Minibinder designs against a TlpA family protein disulfide reductase

The target is a TlpA family protein disulfide reductase from Bacteroidota.

Target sequence: MRKTLFLLWAVVCVFSVKAQDTLSFIKATQLTAWRQTTSDTVYVLSFWATWCAPCLAELPHFEKLNTEYAREPVQVVLVSTDFRRDVERRLKPFLERQGLKSRVVFLDEKTPNDWIDLVSPEWSGAIPATLIVRPKTRFERFFERQVSYDDLQQAVQEALKQ

Starting binder sequence: DEEEIDRLEEALDELEDRVDDDDDEELKRLMKKLKKKLLKLARRHLGKSEKIRKLFREFNMLYQRVRGDPKSAKEEIKDFIKDVEKQ

Computed backbone of the complex, before any changes:
Amino acid sequence: MRKTLFLLWAVVCVFSVKAQDTLSFIKATQLTAWRQTTSDTVYVLSFWATWCAPCLAELPHFEKLNTEYAREPVQVVLVSTDFRRDVERRLKPFLERQGLKSRVVFLDEKTPNDWIDLVSPEWSGAIPATLIVRPKTRFERFFERQVSYDDLQQAVQEALKQ
Amino acid sequence: DEEEIDRLEEALDELEDRVDDDDDEELKRLMKKLKKKLLKLARRHLGKSEKIRKLFREFNMLYQRVRGDPKSAKEEIKDFIKDVEKQ
């Protein structure tokens, strides 16, 4: 029996393997880079951790924001402040379970005082916290509290009007 | 400054109470050591508001982590104590 063996083989190669995003590790210099970029983008930075119940409670608001502003120059970034030892045993499993669509990064800094002032000089280090910046216009809004979707939407709309 | 140290002590007392429920002797010893070392360092910095504020900021990250799941945070508590002892 002959014929047509090789044509069936080619079809199998077409499917895309959708790899889960590898968790990006960032340093504090990335926080500075977001503040100093020349691109005209509104960055919405959520500072959270897997052990922070009020942080987890507000994550759906960031997911909604990410979806509703997907066609505008708005980037939602969920910045994990988990401890380094918690990355493999807590953070990665949590991300696999939740299927978050917003970008998630791990802030790989050992000493909070090396980066907290880069976010806000008045910040106590308590989470949840949210930084919204539009670097081109120097717009900035900081929340050191749990936020509602309305809080986020209002701040993003204000940033876009600058 | 003196009011901030009182708040730090209240947070440490809360963690100590939280840990007492876990029936874990190593964790209880770690919390007592943390409280002693951290308060001693904070009192050494009386009149130095910026140093107390920065100490509180580092502690806030640990405090929230420990409060949620004390047993799994033992190594983070040990590391923090070492950092306090270096100061």

The structures and binding effects described here may be plausible, but all are computed and none is measured.

Design 1. R57Q changes an arginine in the binder's third helix that hydrogen-bonds to the target's Asn113, rests against Ile116 and Ser124, and forms a salt bridge with Asp117. The change is predicted to be tolerated, with no clear gain, and the starting sequence remains the template. Gln57 still meets Ile116 and hydrogen-bonds to Asp117, while the binder's Lys54 takes over the salt bridge, which may explain why the arginine is dispensable.

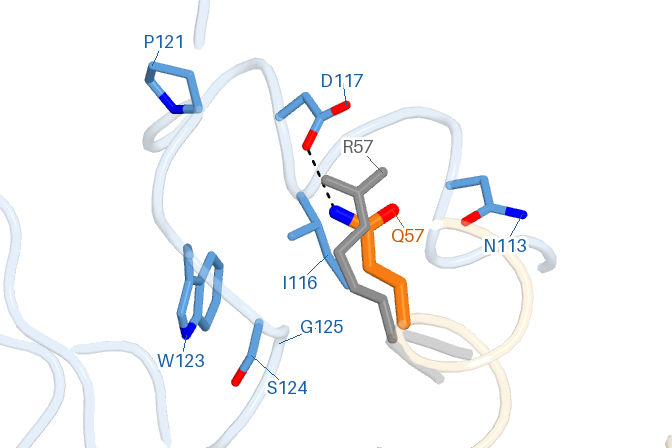
R57Q beside the target's Asn113, Ile116, Asp117 and Ser124, with the old side chain gray, the new one orange and target residues blue. Dashes in these pictures mark polar contacts in a single prediction; the text follows the consensus of the predictions, so the two can differ.

Design 2. N60T replaces an asparagine in the same helix that hydrogen-bonds to the backbone of the target's Ser124. Predicted affinity rises, and this design becomes the template. Thr60 lies against the target's Ala126 and lacks the old hydrogen bond in this model. Its methyl group probably suits the small nonpolar surface of that loop.

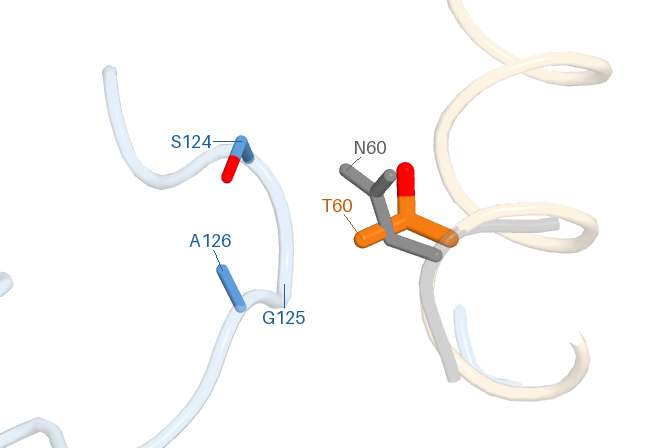
N60T with the target's Ser124, Gly125 and Ala126.

Design 3. E76L alters a glutamate in the binder's fourth helix that leans on the target's Phe83 and Arg85 and forms salt bridges with Arg85 and Arg89, though it also sits near the like-charged Asp86. The design is predicted to bind much more weakly. Leu76 retains only the Phe83 contact. The binder's Glu75 now pairs with Arg85, but apparently cannot make up for the lost carboxylate.

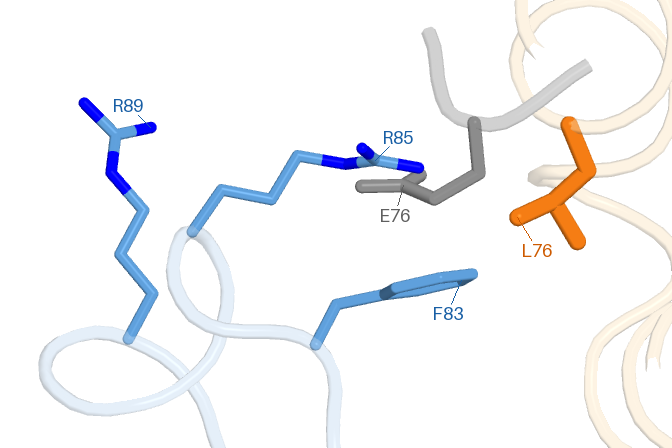
E76L with the target's Phe83, Arg85 and Arg89.

Design 4. L62D puts an acid in place of a third-helix leucine that only grazes the target's Phe83. It comes out far behind in the prediction, and the complex cannot be modelled reliably. So slight a contact does not explain the loss. Leucine may support the binder's own helix packing, where a charge would be costly.

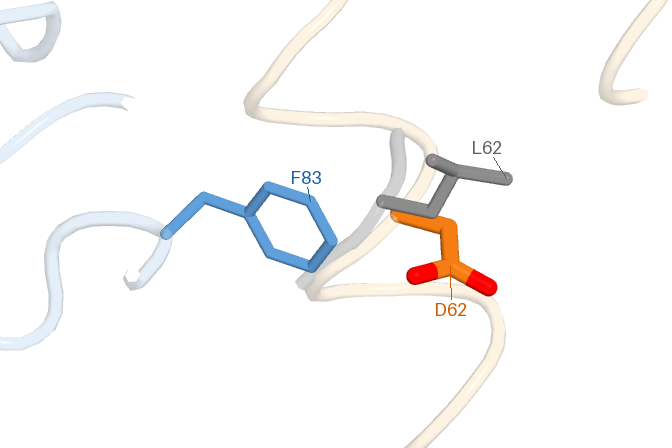
L62D near the target's Phe83.

Design 5. E76I returns to the binder's glutamate that touches the target's Phe83 and pairs with Arg85 and Arg89. Predicted affinity falls sharply. Like leucine, Ile76 keeps the Phe83 contact and leaves Arg85 to the binder's Glu75. Both hydrophobic shapes fare poorly, which suggests that the missing negative charge is the problem.

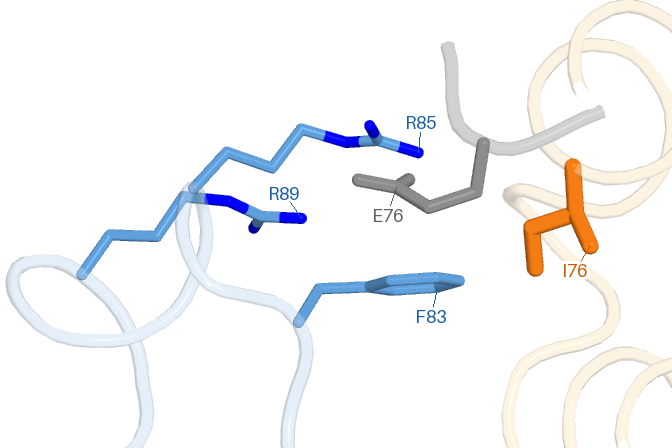
E76I with the target's Phe83, Arg85 and Arg89.

Design 6. E75K+E76D reverses the charge of the binder's Glu75, which rests on the target's Arg85, and shortens Glu76, the partner of Arg85 and Arg89. The pair is predicted to be severely damaging, and no dependable binding arrangement emerges. Lysine could repel Arg85, and aspartate may be too short to reproduce the salt bridges, but their effects cannot be separated.

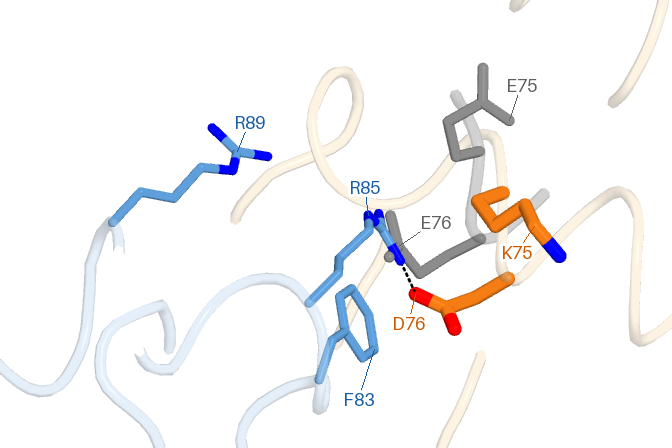
E75K+E76D with the target's Phe83, Arg85 and Arg89.

Design 7. E58D shortens a third-helix glutamate that lies against the target's Pro112 and Asn113 and hydrogen-bonds to the latter. This design is predicted to bind more weakly. Asp58 hydrogen-bonds to both the side chain and backbone of Asn113 but gives up the packing. The extra polar contact brings no net benefit, perhaps because aspartate is a poorer helix former.

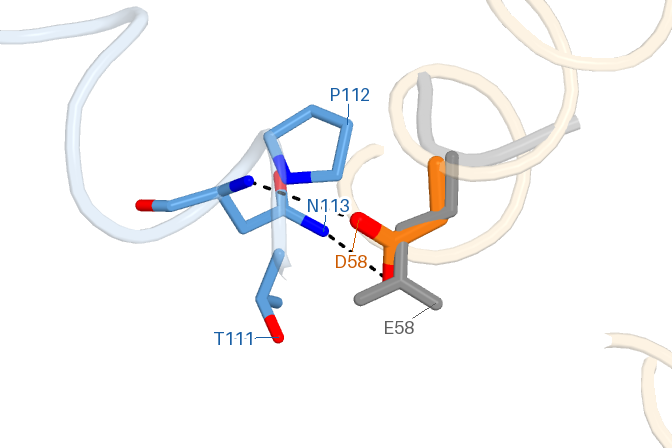
E58D with the target's Thr111, Pro112 and Asn113.

Design 8. E58I places a branched hydrophobic side chain at the same binder position, where glutamate meets the target's Pro112 and Asn113. Predicted affinity falls a long way. Ile58 touches Asn113 but cannot hydrogen-bond through its side chain, and it loses Pro112. Bulk close to the backbone may fit badly against this polar spot.

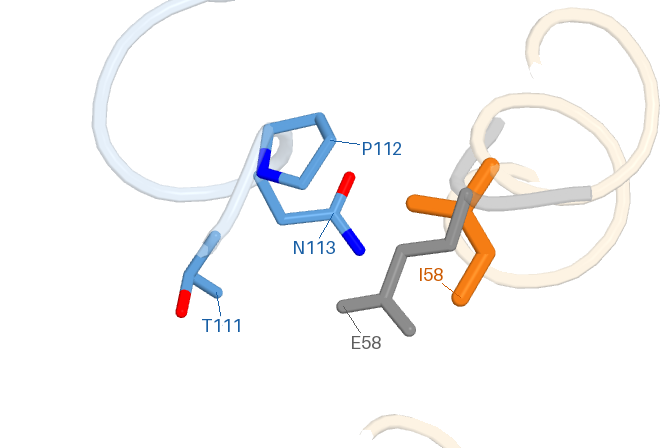
E58I with the target's Thr111, Pro112 and Asn113.

Design 9. E58A trims the binder's Glu58 to a methyl group, removing the atoms that reach the target's Pro112 and hydrogen-bond to Asn113. It comes out about level in the prediction, and the template stays as it is. Ala58 hardly reaches Asn113, so the glutamate's contacts appear dispensable. Aspartate and isoleucine therefore probably suffer from what they introduce, such as an awkward shape or lower helix propensity.

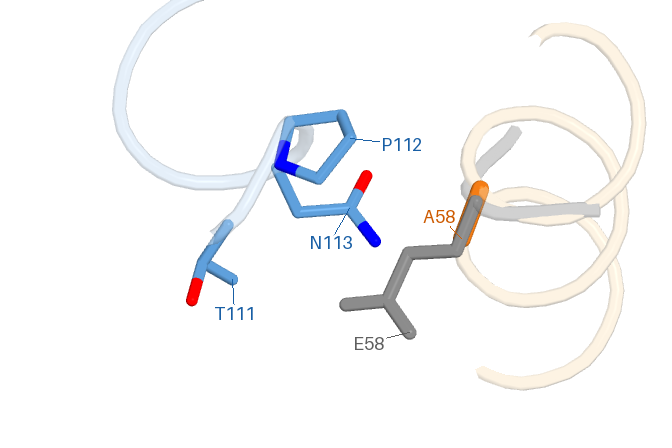
E58A with the target's Thr111, Pro112 and Asn113.

Design 10. M61W enlarges a third-helix methionine that nestles against the target's Pro112, Trp115 and Gly125. The change is predicted to be highly damaging. Trp61 touches Phe83 and Pro112 but leaves Trp115 and Gly125, and the binder's Thr60 comes away from the target's Ala126. The rigid ring probably cannot enter the space that flexible methionine fills, and so displaces its neighbours.

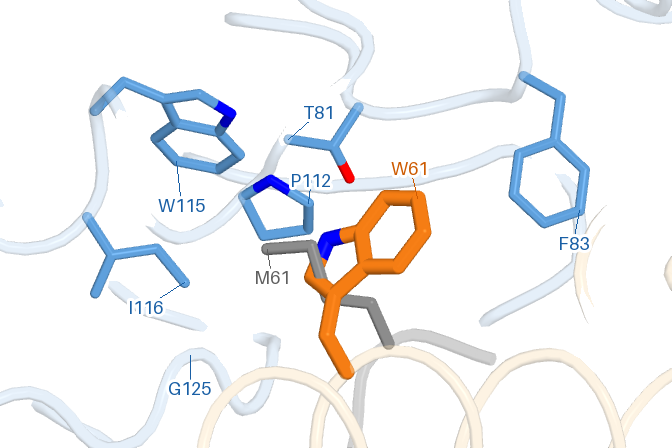
M61W with the target's Phe83, Pro112, Trp115 and Gly125.

Design 11. Q64A+E76M changes both contacting helices of the binder. Gln64 lies against the target's Trp51 and Ala126 and hydrogen-bonds to the Ile127 backbone, while Glu76 pairs with Arg85 and Arg89. The design comes out far behind in the prediction and yields no trustworthy model of the complex. Neither new side chain can make those polar contacts. Removing the charge at 76 may be enough by itself, so the cost of Q64A is unknown.

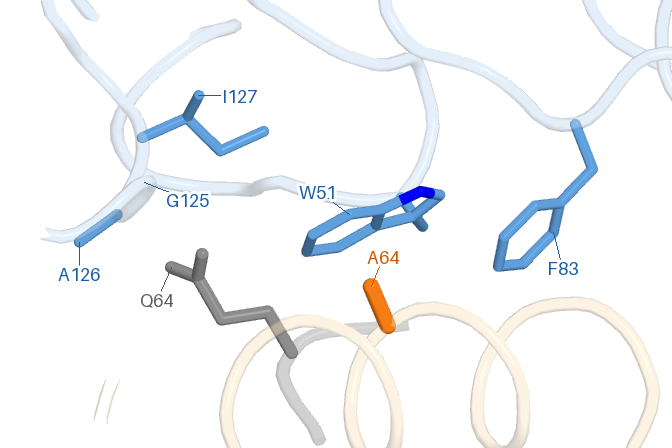
Q64A with the target's Trp51, Ala126 and Ile127.

Design 12. G68A adds a methyl group at the end of the binder's third helix, where glycine just brushes the target's Trp51. The change is predicted to be advantageous and joins N60T in the template. Ala68 now sits against the tryptophan. It likely fills a small gap beside the ring and may also steady the helix.

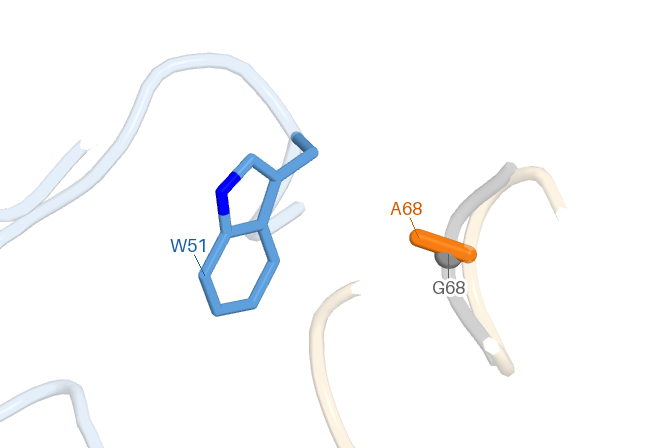
G68A beside the target's Trp51.

Design 13. E58L+Q64D replaces the binder's Glu58, which touches and hydrogen-bonds to the target's Asn113, and Gln64, which contacts Trp51, Ala126 and the Ile127 backbone. Predicted affinity falls steeply. Leu58 lies against Pro112 and Asn113, while Asp64 keeps only Trp51. Aspartate is shorter than glutamine and lacks its hydrogen-bond donor, a plausible cause of the loss, although leucine may also contribute.

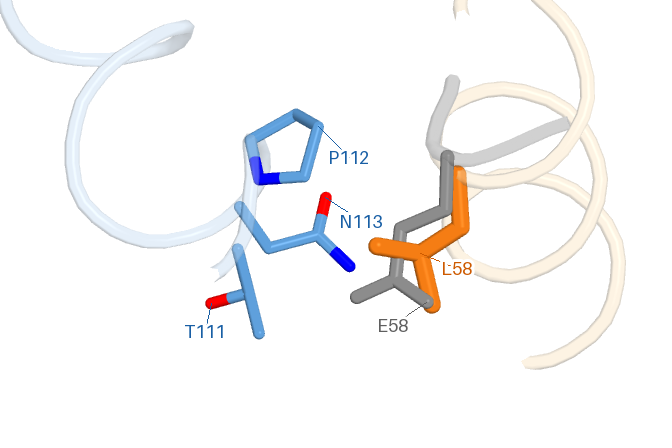
E58L with the target's Thr111, Pro112 and Asn113.

Design 14. R57P+D69E changes the binder's Arg57, which contacts the target's Asn113, Ile116, Asp117 and Ser124, and Asp69, a loop residue paired with the target's Arg90. The design is predicted to bind far more weakly. Pro57 keeps only Ile116. Glu69 preserves the salt bridge and reaches Trp51, but the binder's Ala68 loses that ring and its Ser72 loses a backbone hydrogen bond to Arg89. Proline may distort the helix, or the longer acid may disturb the loop; neither is tested alone.

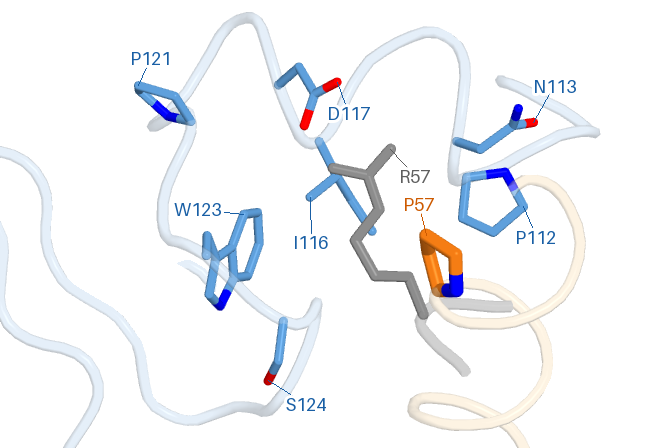
R57P with the target's Asn113, Ile116, Asp117 and Ser124.

Design 15. R57Q+R65Y again replaces the binder's arginine facing the target's Ile116 and Asp117, together with Arg65 in the same helix. Arg65 rests on the target's Trp51 and Phe83 and pairs with Asp86, but lies close to the positive Arg89 and Arg90. The design comes out ahead in the prediction, and both changes enter the template. Tyr65 keeps the aromatic contacts and hydrogen-bonds to Asp86 and Arg89, while Gln57 behaves as before. The binder's Glu76 loses its bridge to Arg89 but keeps the one to Arg85. Since R57Q was neutral on the starting sequence, the gain probably comes from tyrosine relieving charge repulsion, though R65Y is not tested alone.

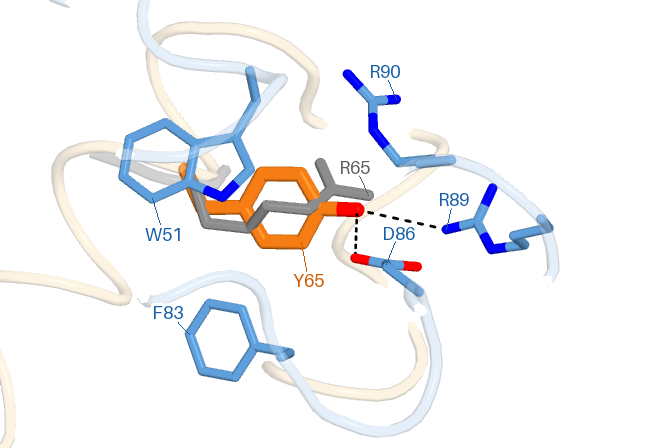
R65Y with the target's Trp51, Phe83, Asp86, Arg89 and Arg90.

Design 16. E76G removes the binder side chain that now touches the target's Phe83 and pairs with Arg85. The change is predicted to be very damaging, and the binder's placement becomes uncertain. Glycine offers neither charge nor packing and may loosen the fourth helix, consistent with the other losses at this position.

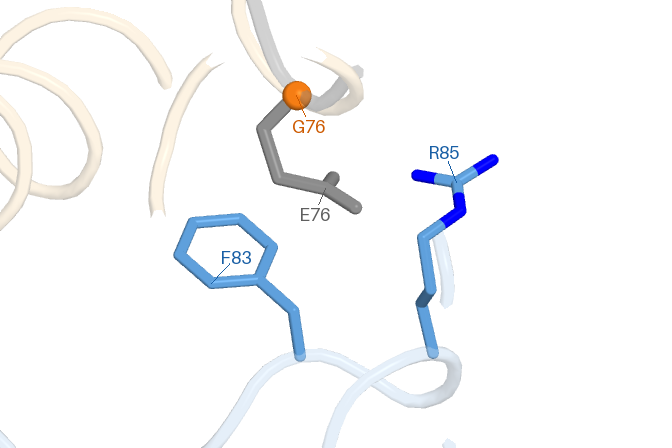
E76G, laid onto the earlier design's pose, with the target's Phe83 and Arg85.

The best design overall is design 15, carrying R57Q+N60T+R65Y+G68A. It comes out far ahead of the starting binder in the prediction, and its interface is modelled with confidence.

Final binder sequence: DEEEIDRLEEALDELEDRVDDDDDEELKRLMKKLKKKLLKLARRHLGKSEKIRKLFQEFTMLYQYVRADPKSAKEEIKDFIKDVEKQ

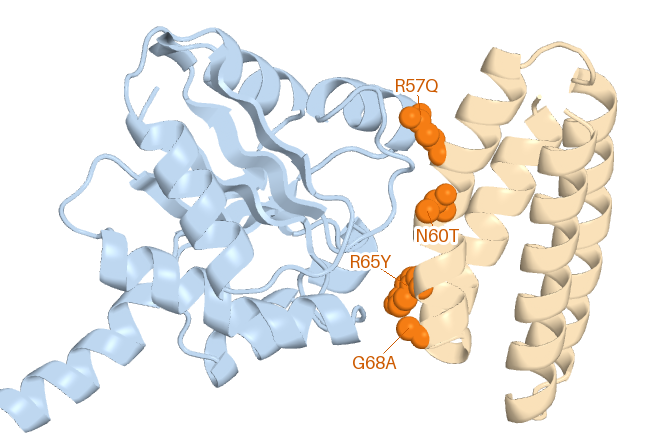
The whole final complex, with the target pale blue, the binder pale orange and the side chains that differ from the start as orange spheres.

The predictions favor a binder whose third helix fits closely against the target's aromatic residues and its loop from Trp123 to Ile127. Binder position 61 suits flexible methionine, which in the final model touches the target's Thr81, Trp115, Trp123 and Gly125. Small additions of nonpolar surface are favored nearby: Ala68 against the target's Trp51, and Thr60 against Ala126, where the final model also shows a hydrogen bond to the Ser124 backbone. Position 65 appears to prefer an uncharged aromatic with a hydroxyl that can reach the target's Asp86 and Arg89. Gln64 is worth keeping for its bond to the Ile127 backbone, although it is only changed in combination.

The target's arginines call for acids on the binder, above all Glu76 opposite Arg85, accompanied by Asp79 at the same arginine and Asp69 at Arg90. There is more freedom near the target's Asn113 and Asp117, where binder position 57 accepts arginine or glutamine and position 58 accepts glutamate or alanine. The predictions argue against removing the charge at 76, tryptophan at 61, aspartate at 62, and aspartate or isoleucine at 58. Lysine at 75 and proline at 57 are also suspect, though each appears only alongside another change.